# Substitutions in a minibinder against GTP cyclohydrolase 1

The target is GTP cyclohydrolase 1 from Sulfolobaceae: MEQESLNQERLVEEIAKRVKEILQLIGEDTEREGLKETPERVAKALLEMTSALRSPQPYIKVFSLAENENSSVEDQIVLVKDISFSSLCEHHLLPIIGKVHVAYVVGKSGKVAGLSKIIRLVNYYASRPQIQERLVEQIAEAIMKSDIQPKGVMVIGDALHMCTYVRGVKDREASLISLSTRGIFSTKPSLKSQVFRLINTSKKSSTFL

The starting minibinder: GSDALFRFFERKANKLRDPEDRRIVLRILERARPNREQDRITWIFMYLVGFLRAAAARGQLDPEDSDFDEFDELWRRF

Predicted starting complex, target first:
Amino acid sequence: MEQESLNQERLVEEIAKRVKEILQLIGEDTEREGLKETPERVAKALLEMTSALRSPQPYIKVFSLAENENSSVEDQIVLVKDISFSSLCEHHLLPIIGKVHVAYVVGKSGKVAGLSKIIRLVNYYASRPQIQERLVEQIAEAIMKSDIQPKGVMVIGDALHMCTYVRGVKDREASLISLSTRGIFSTKPSLKSQVFRLINTSKKSSTFL
Amino acid sequence: GSDALFRFFERKANKLRDPEDRRIVLRILERARPNREQDRITWIFMYLVGFLRAAAARGQLDPEDSDFDEFDELWRRF
Repeated sequence: MEQESLNQERLVEEIAKRVKEILQLIGEDTEREGLKETPERVAKALLEMTSALRSPQPYIKVFSLAENENSSVEDQIVLVKDISFSSLCEHHLLPIIGKVHVAYVVGKSGKVAGLSKIIRLVNYYASRPQIQERLVEQIAEAIMKSDIQPKGVMVIGDALHMCTYVRGVKDREASLISLSTRGIFSTKPSLKSQVFRLINTSKKSSTFL
Repeated sequence: GSDALFRFFERKANKLRDPEDRRIVLRILERARPNREQDRITWIFMYLVGFLRAAAARGQLDPEDSDFDEFDELWRRF
């Protein structure tokens, strides 16, 4: 029991040691003030960004919308937009940073998930080495298989891949947009269009940047 | 907190000669701001200082703006 907290502290220490060794191999003075704290901070950041490798998927707790049998909740679109995420590109171990939008269509169950549960699920799948296309696929599949029992799921990722800037890529304005669909979103293009329209509502605060 | 580092990077970005480099840094800062209280912000800040040092080496910053001692102090206190 007490070994678990010691194991986590040991893991930070062991990773920090390797980071320090990497810095020394590339020619840095790891005792200079600007780098003295860096190995431990990198270790903590890396462990945070990979935490899903050491924990199970969170449970997606659901609630019933149809407490009044007269409400027509089946077929409603639920959209959680602008979910901020950061992940780790598996090709270069550099950050992927951006936003995910999650939409689902309420099924016969009448069940929905709370906002925080959808956000937590997105960040669970982001907290591992990733490719963006796989990230959105994993989120869509997890929601489709959840107790929500939706008729369909649509997940959109829109992110910057910081490795493109390091390698001198000429198109510096590019972001990667990825789309994954399940169920009725795969067969009804008008539903996808409706979600895109909903995503684009009210952008006033972002237009001043 | 991280706010001092965000302001440092914004100031450096606004001094870059290349408007594309400026936009990259500012976009990264915007997208990273929700992570400002998480350990993972460290990885993003390390990338940004590397980006800016490389830009300075290419002559994208005036000599008076190519000194990163302020970053080292802010980083130490972060």

Every structure and binding outcome here comes from computation, and none has been measured.

## Trial 1: N to F at position 35

The variant with N to F at position 35 is predicted to engage the target more strongly than the starting design. Binder N35, in a loop, hydrogen-bonds to target S86, whereas phenylalanine lies along the target strand at S84, F85 and S86. Covering that surface probably outweighs the lost bond. This variant becomes the current lead.

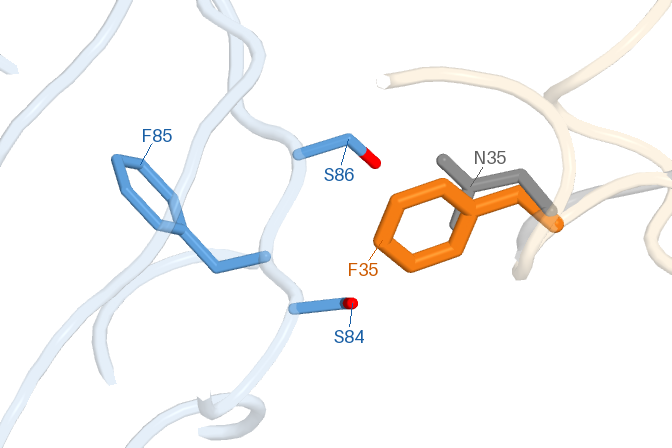
N to F at position 35, with the old side chain gray, the new one orange, and target S84, F85 and S86 blue. Dashes in these pictures mark polar contacts in a single prediction; the text goes by what most predictions agree on, which may be fewer bonds.

## Trial 2: F to V at position 35, Y to L at position 47

Combining F to V at position 35 with Y to L at position 47 sharply reduces predicted affinity. In the current lead, binder F35 covers the strand, while Y47 on helix 3 contacts target M162 and V166 and hydrogen-bonds to the M162 backbone. Smaller aliphatic side chains plausibly weaken both patches, but the variant cannot be placed reliably, so its contacts are unknown. Neither substitution is kept.

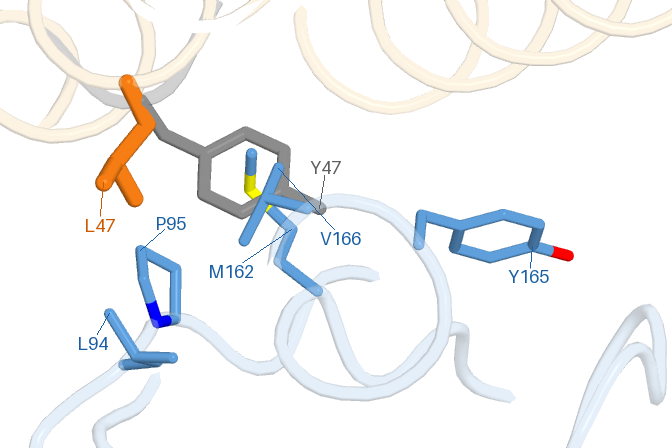
Y to L at position 47, with target M162, Y165 and V166.

## Trial 3: P to V at position 34, D to S at position 39

The binder is modified through P to V at position 34 and D to S at position 39, and its predicted affinity falls. Valine only grazes target S84, where proline rests. Serine hydrogen-bonds to target E48 and removes a like-charge pairing, but neighboring binder R40 loses its salt bridge and backbone hydrogen bond to E48. That loss or a more flexible loop could be responsible. The current lead stands.

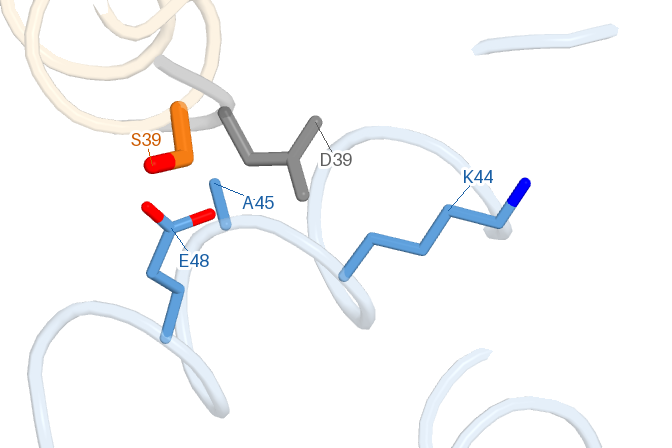
D to S at position 39, with target K44, A45 and E48.

## Trial 4: F to R at position 35, R to Q at position 76

Modelling F to R at position 35 with R to Q at position 76 suggests much poorer binding. Binder R35 trades the ring's broad contact for hydrogen bonds to target N123 and the S84 backbone. On helix 4, binder Q76 hydrogen-bonds to target E33 in place of a salt bridge. Losing the ring is a likely cost, though the effects cannot be separated. Both are dropped.

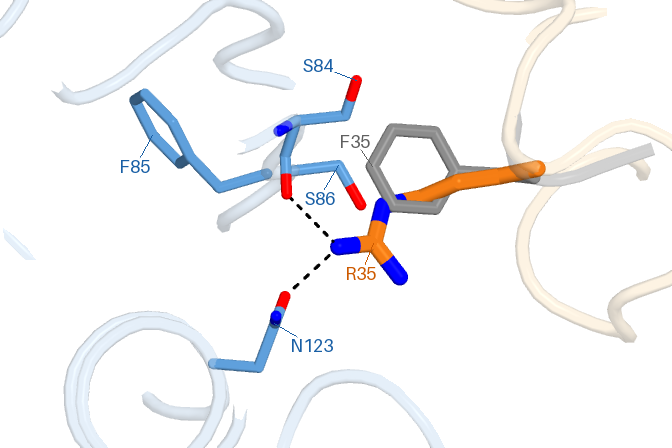
F to R at position 35, with target S84, F85, S86 and N123.

## Trial 5: D to W at position 21

The variant with D to W at position 21 is predicted to be about as good a binder as the current lead. The aspartate, on helix 2, forms a salt bridge with target R172, which tryptophan merely brushes. The bridge seems to add little, as is common where water competes for the charges. The current lead keeps D21.

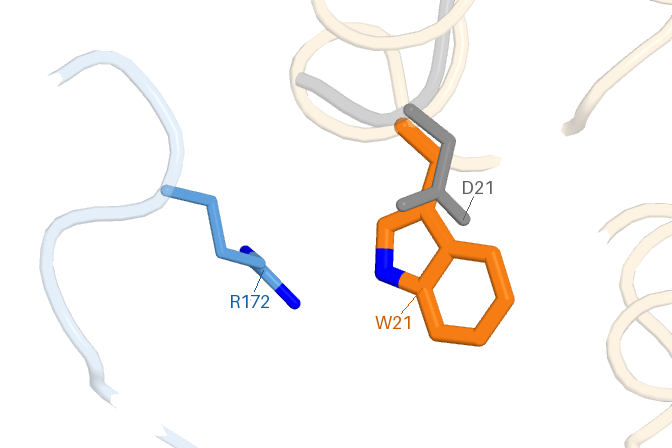
D to W at position 21, with target R172.

## Trial 6: Q to K at position 38

Under Q to K at position 38, predicted binding is essentially unaffected. The loop glutamine hardly reaches target E48. Lysine makes fuller contact but forms no salt bridge, which may be why the complementary charge brings no gain. It is not carried forward.

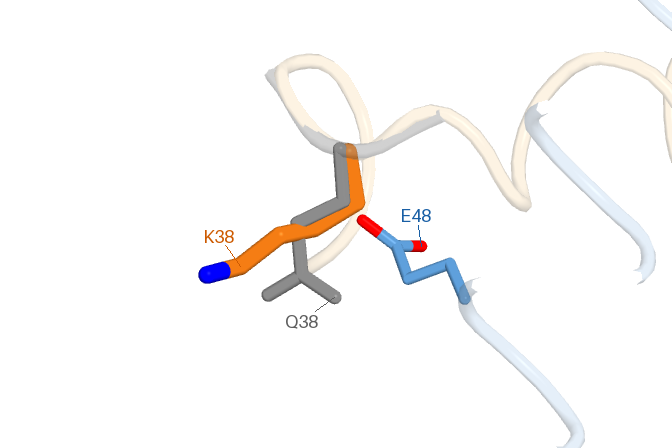
Q to K at position 38, with target E48.

## Trial 7: R to D at position 27

With R to D at position 27, the binder is expected to engage the target about as strongly as the current lead. The arginine on helix 2 leans against target L160 and hydrogen-bonds to the E173 backbone; the shorter aspartate just skims L160. Since even charge reversal is tolerated, those contacts look dispensable. The current lead is unchanged.

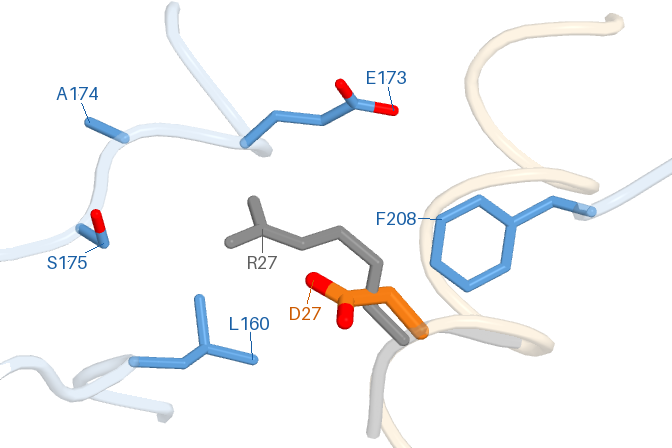
R to D at position 27, with target L160 and E173.

## Trial 8: I to Y at position 28, F to D at position 78

Pairing I to Y at position 28 with F to D at position 78 is computed to reduce affinity. On helix 2, isoleucine nestles among target I97, M162 and Y165, while tyrosine meets L160 and M162. Binder Y47 also loses its hydrogen bond to target M162, perhaps through crowding. At the binder's C terminus, aspartate gives up most of phenylalanine's contact with target R41. Either substitution could be costly, and neither is kept.

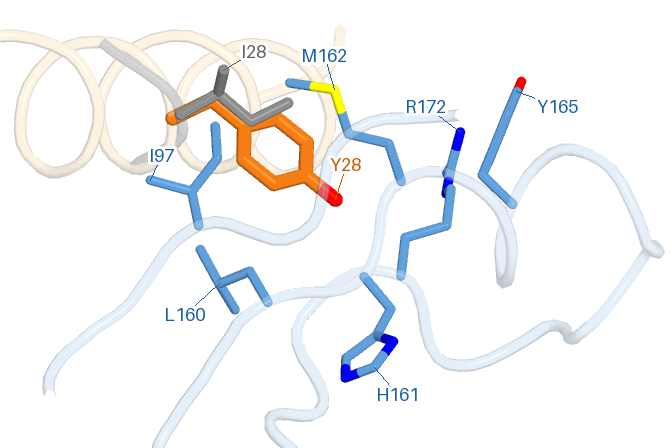
I to Y at position 28, with target I97, L160, M162 and Y165.

## Trial 9: R to T at position 23, E to D at position 30

The binder takes R to T at position 23 and E to D at position 30, and its predicted affinity holds steady. Both sit on helix 2. Threonine loses arginine's salt bridge to target E173, while neither acid at position 30 makes lasting contact with the target. This charge pair also appears to matter little. The current lead stays.

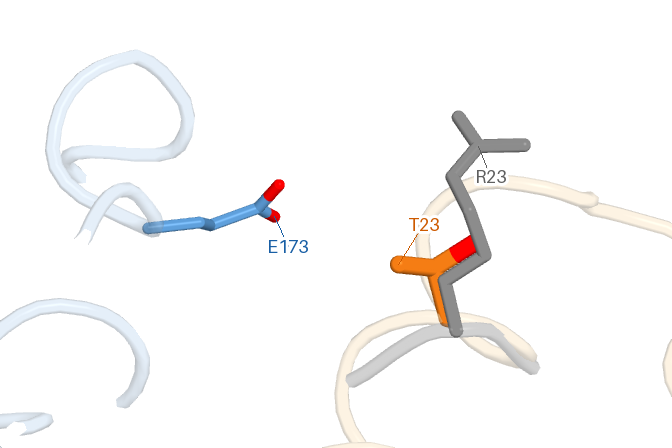
R to T at position 23, with target E173.

## Trial 10: E to A at position 20, D to A at position 39

Modelling E to A at position 20 with D to A at position 39 suggests roughly unchanged binding. Binder A20 loses glutamate's hydrogen bond to the backbone of target R172. Binder A39 preserves the contacts with target K44 and E48, including the backbone hydrogen bond, so main-chain placement may matter more here than the carboxylate. Neither alanine is adopted.

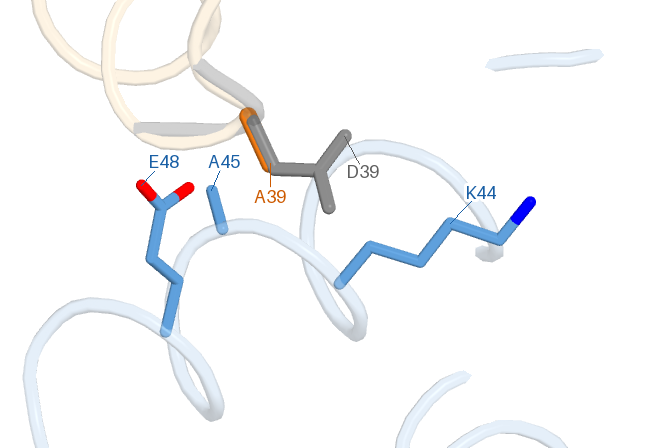
D to A at position 39, with target K44, A45 and E48.

## Trial 11: E to L at position 30, D to T at position 72

The variant with E to L at position 30 and D to T at position 72 is predicted to bind about as well as the current lead. Leucine reaches target L209, a contact glutamate lacks, while threonine on helix 4 loses most of aspartate's contact with target G34. Binder R40 also loses hydrogen bonds to target S86 and S127. These changes may be minor or may cancel, and the pair is set aside.

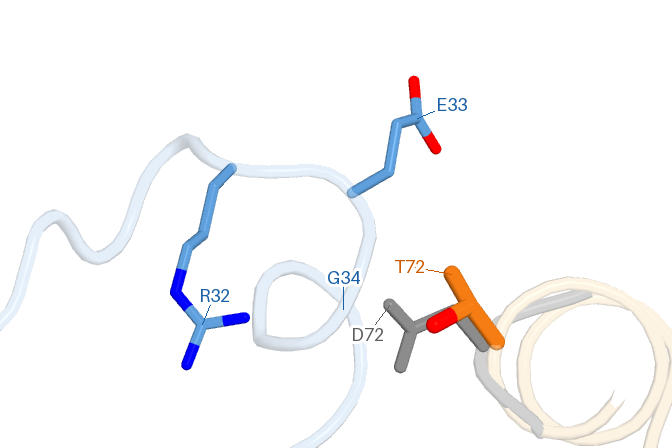
D to T at position 72, with target R32, E33 and G34.

## Trial 12: E to H at position 20, R to L at position 31

Under E to H at position 20 and R to L at position 31, predicted binding is better. On helix 2, leucine keeps arginine's contacts with target I97, G98 and L160, while giving up its hydrogen bonds and its salt bridge to target D158. Histidine exchanges glutamate's hold on target R172 for glancing contacts nearby. Leucine plausibly suits its largely nonpolar patch because it covers it without stripping water from a charge, though neither substitution is tested alone. Both enter the current lead.

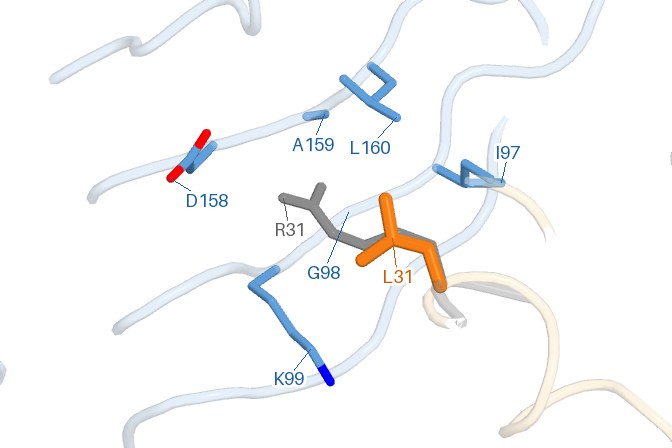
R to L at position 31, with target I97, G98, D158 and L160.

## Trial 13: F to T at position 35, T to N at position 42

The variant with F to T at position 35 and T to N at position 42 is predicted to engage the target far less strongly than the current lead. Binder T35 loses the ring's hold on target S84 to S86, and binder N42, on helix 3, loses threonine's contact with target R41. The backbone hydrogen bond from binder D39 to target E48 also disappears. Suspicion again falls on removing the ring, although position 42 may contribute. Both are rejected.

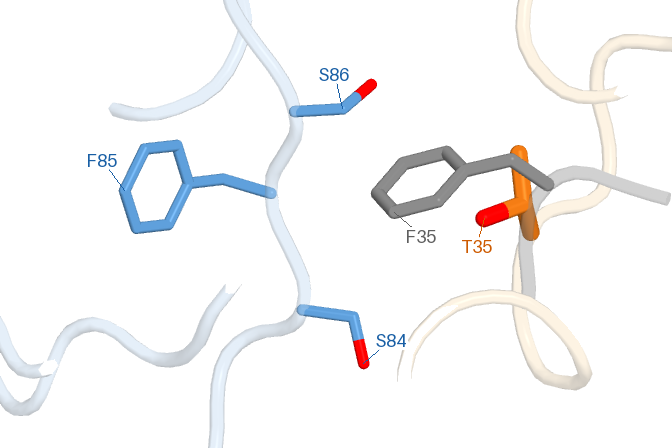
F to T at position 35, with target S84, F85 and S86.

## Trial 14: R to K at position 58

In the modelled complex, R to K at position 58 is roughly neutral for affinity. The arginine on helix 3 lies against target R167, a like charge, while lysine makes no persistent contact. Relief of repulsion may offset the lost contact, or both may be negligible. The current lead retains R58.

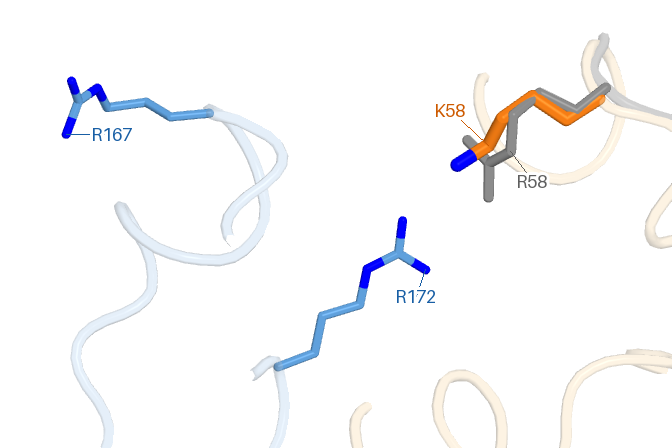
R to K at position 58, with target R167 and R172.

## Trial 15: W to L at position 43, M to L at position 46

Helix 3 is modified through W to L at position 43 and M to L at position 46, and predicted affinity rises. Tryptophan touches target V42, L46, M49 and P95 and hydrogen-bonds to the L93 backbone; its replacement meets target V42 and A45. At binder position 46, leucine retains only a trace of methionine's contact with target T38 and V42.

These local losses do not explain the gain. The helix may seat better with less bulk, since binder T42 now reaches target V42, binder I44 reaches target M162, and binder R40 regains a hydrogen bond to target S86. Both substitutions are kept, and the credit belongs to the pair.

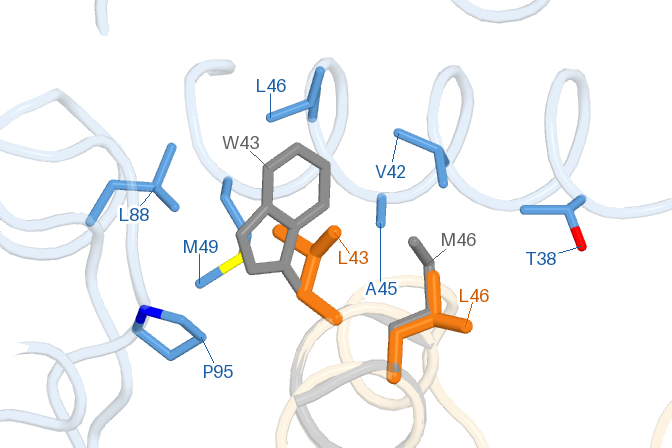
W to L at position 43 and M to L at position 46, with target T38, V42, A45, M49 and P95.

## The resulting design and what the predictions favor

The best design overall carries E to H at position 20, R to L at position 31, N to F at position 35, W to L at position 43 and M to L at position 46. It is predicted to bind far better than the start, with a confidently modelled interface.

Its sequence: GSDALFRFFERKANKLRDPHDRRIVLRILELARPFREQDRITLIFLYLVGFLRAAAARGQLDPEDSDFDEFDELWRRF

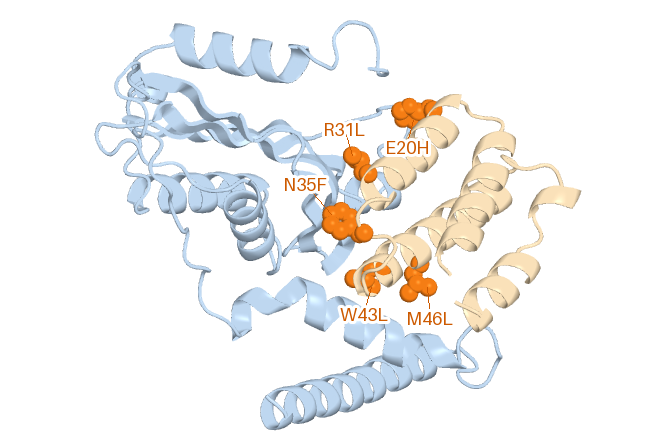
The final complex, with the target pale blue, the binder pale orange and side chains that differ from the start as orange spheres.

The predictions most clearly favor phenylalanine at binder position 35, against target S84 to S86. It helps on its own, and variants with valine, arginine or threonine there fare far worse, although each carries a second substitution.

The nonpolar surface around target I97, L160, M162 and Y165 appears to suit aliphatic side chains at binder positions 28 and 31, alongside a tyrosine at 47 that can hydrogen-bond to the target backbone. Near target V42, leucines at binder positions 43 and 46 are jointly preferred to tryptophan and methionine. The models also support preserving binder R40 against target E48, and binder T42 and F78 against target R41, though none is tested in isolation.

Charged side chains at binder positions 21, 23, 27, 38 and 58 seem to offer little predicted affinity. The changes to avoid are removing the ring at position 35 and, more tentatively, adding bulk at 28, shrinking 47, or disturbing the stretch from P34 to R40 that sets the binder against the target strand and E48.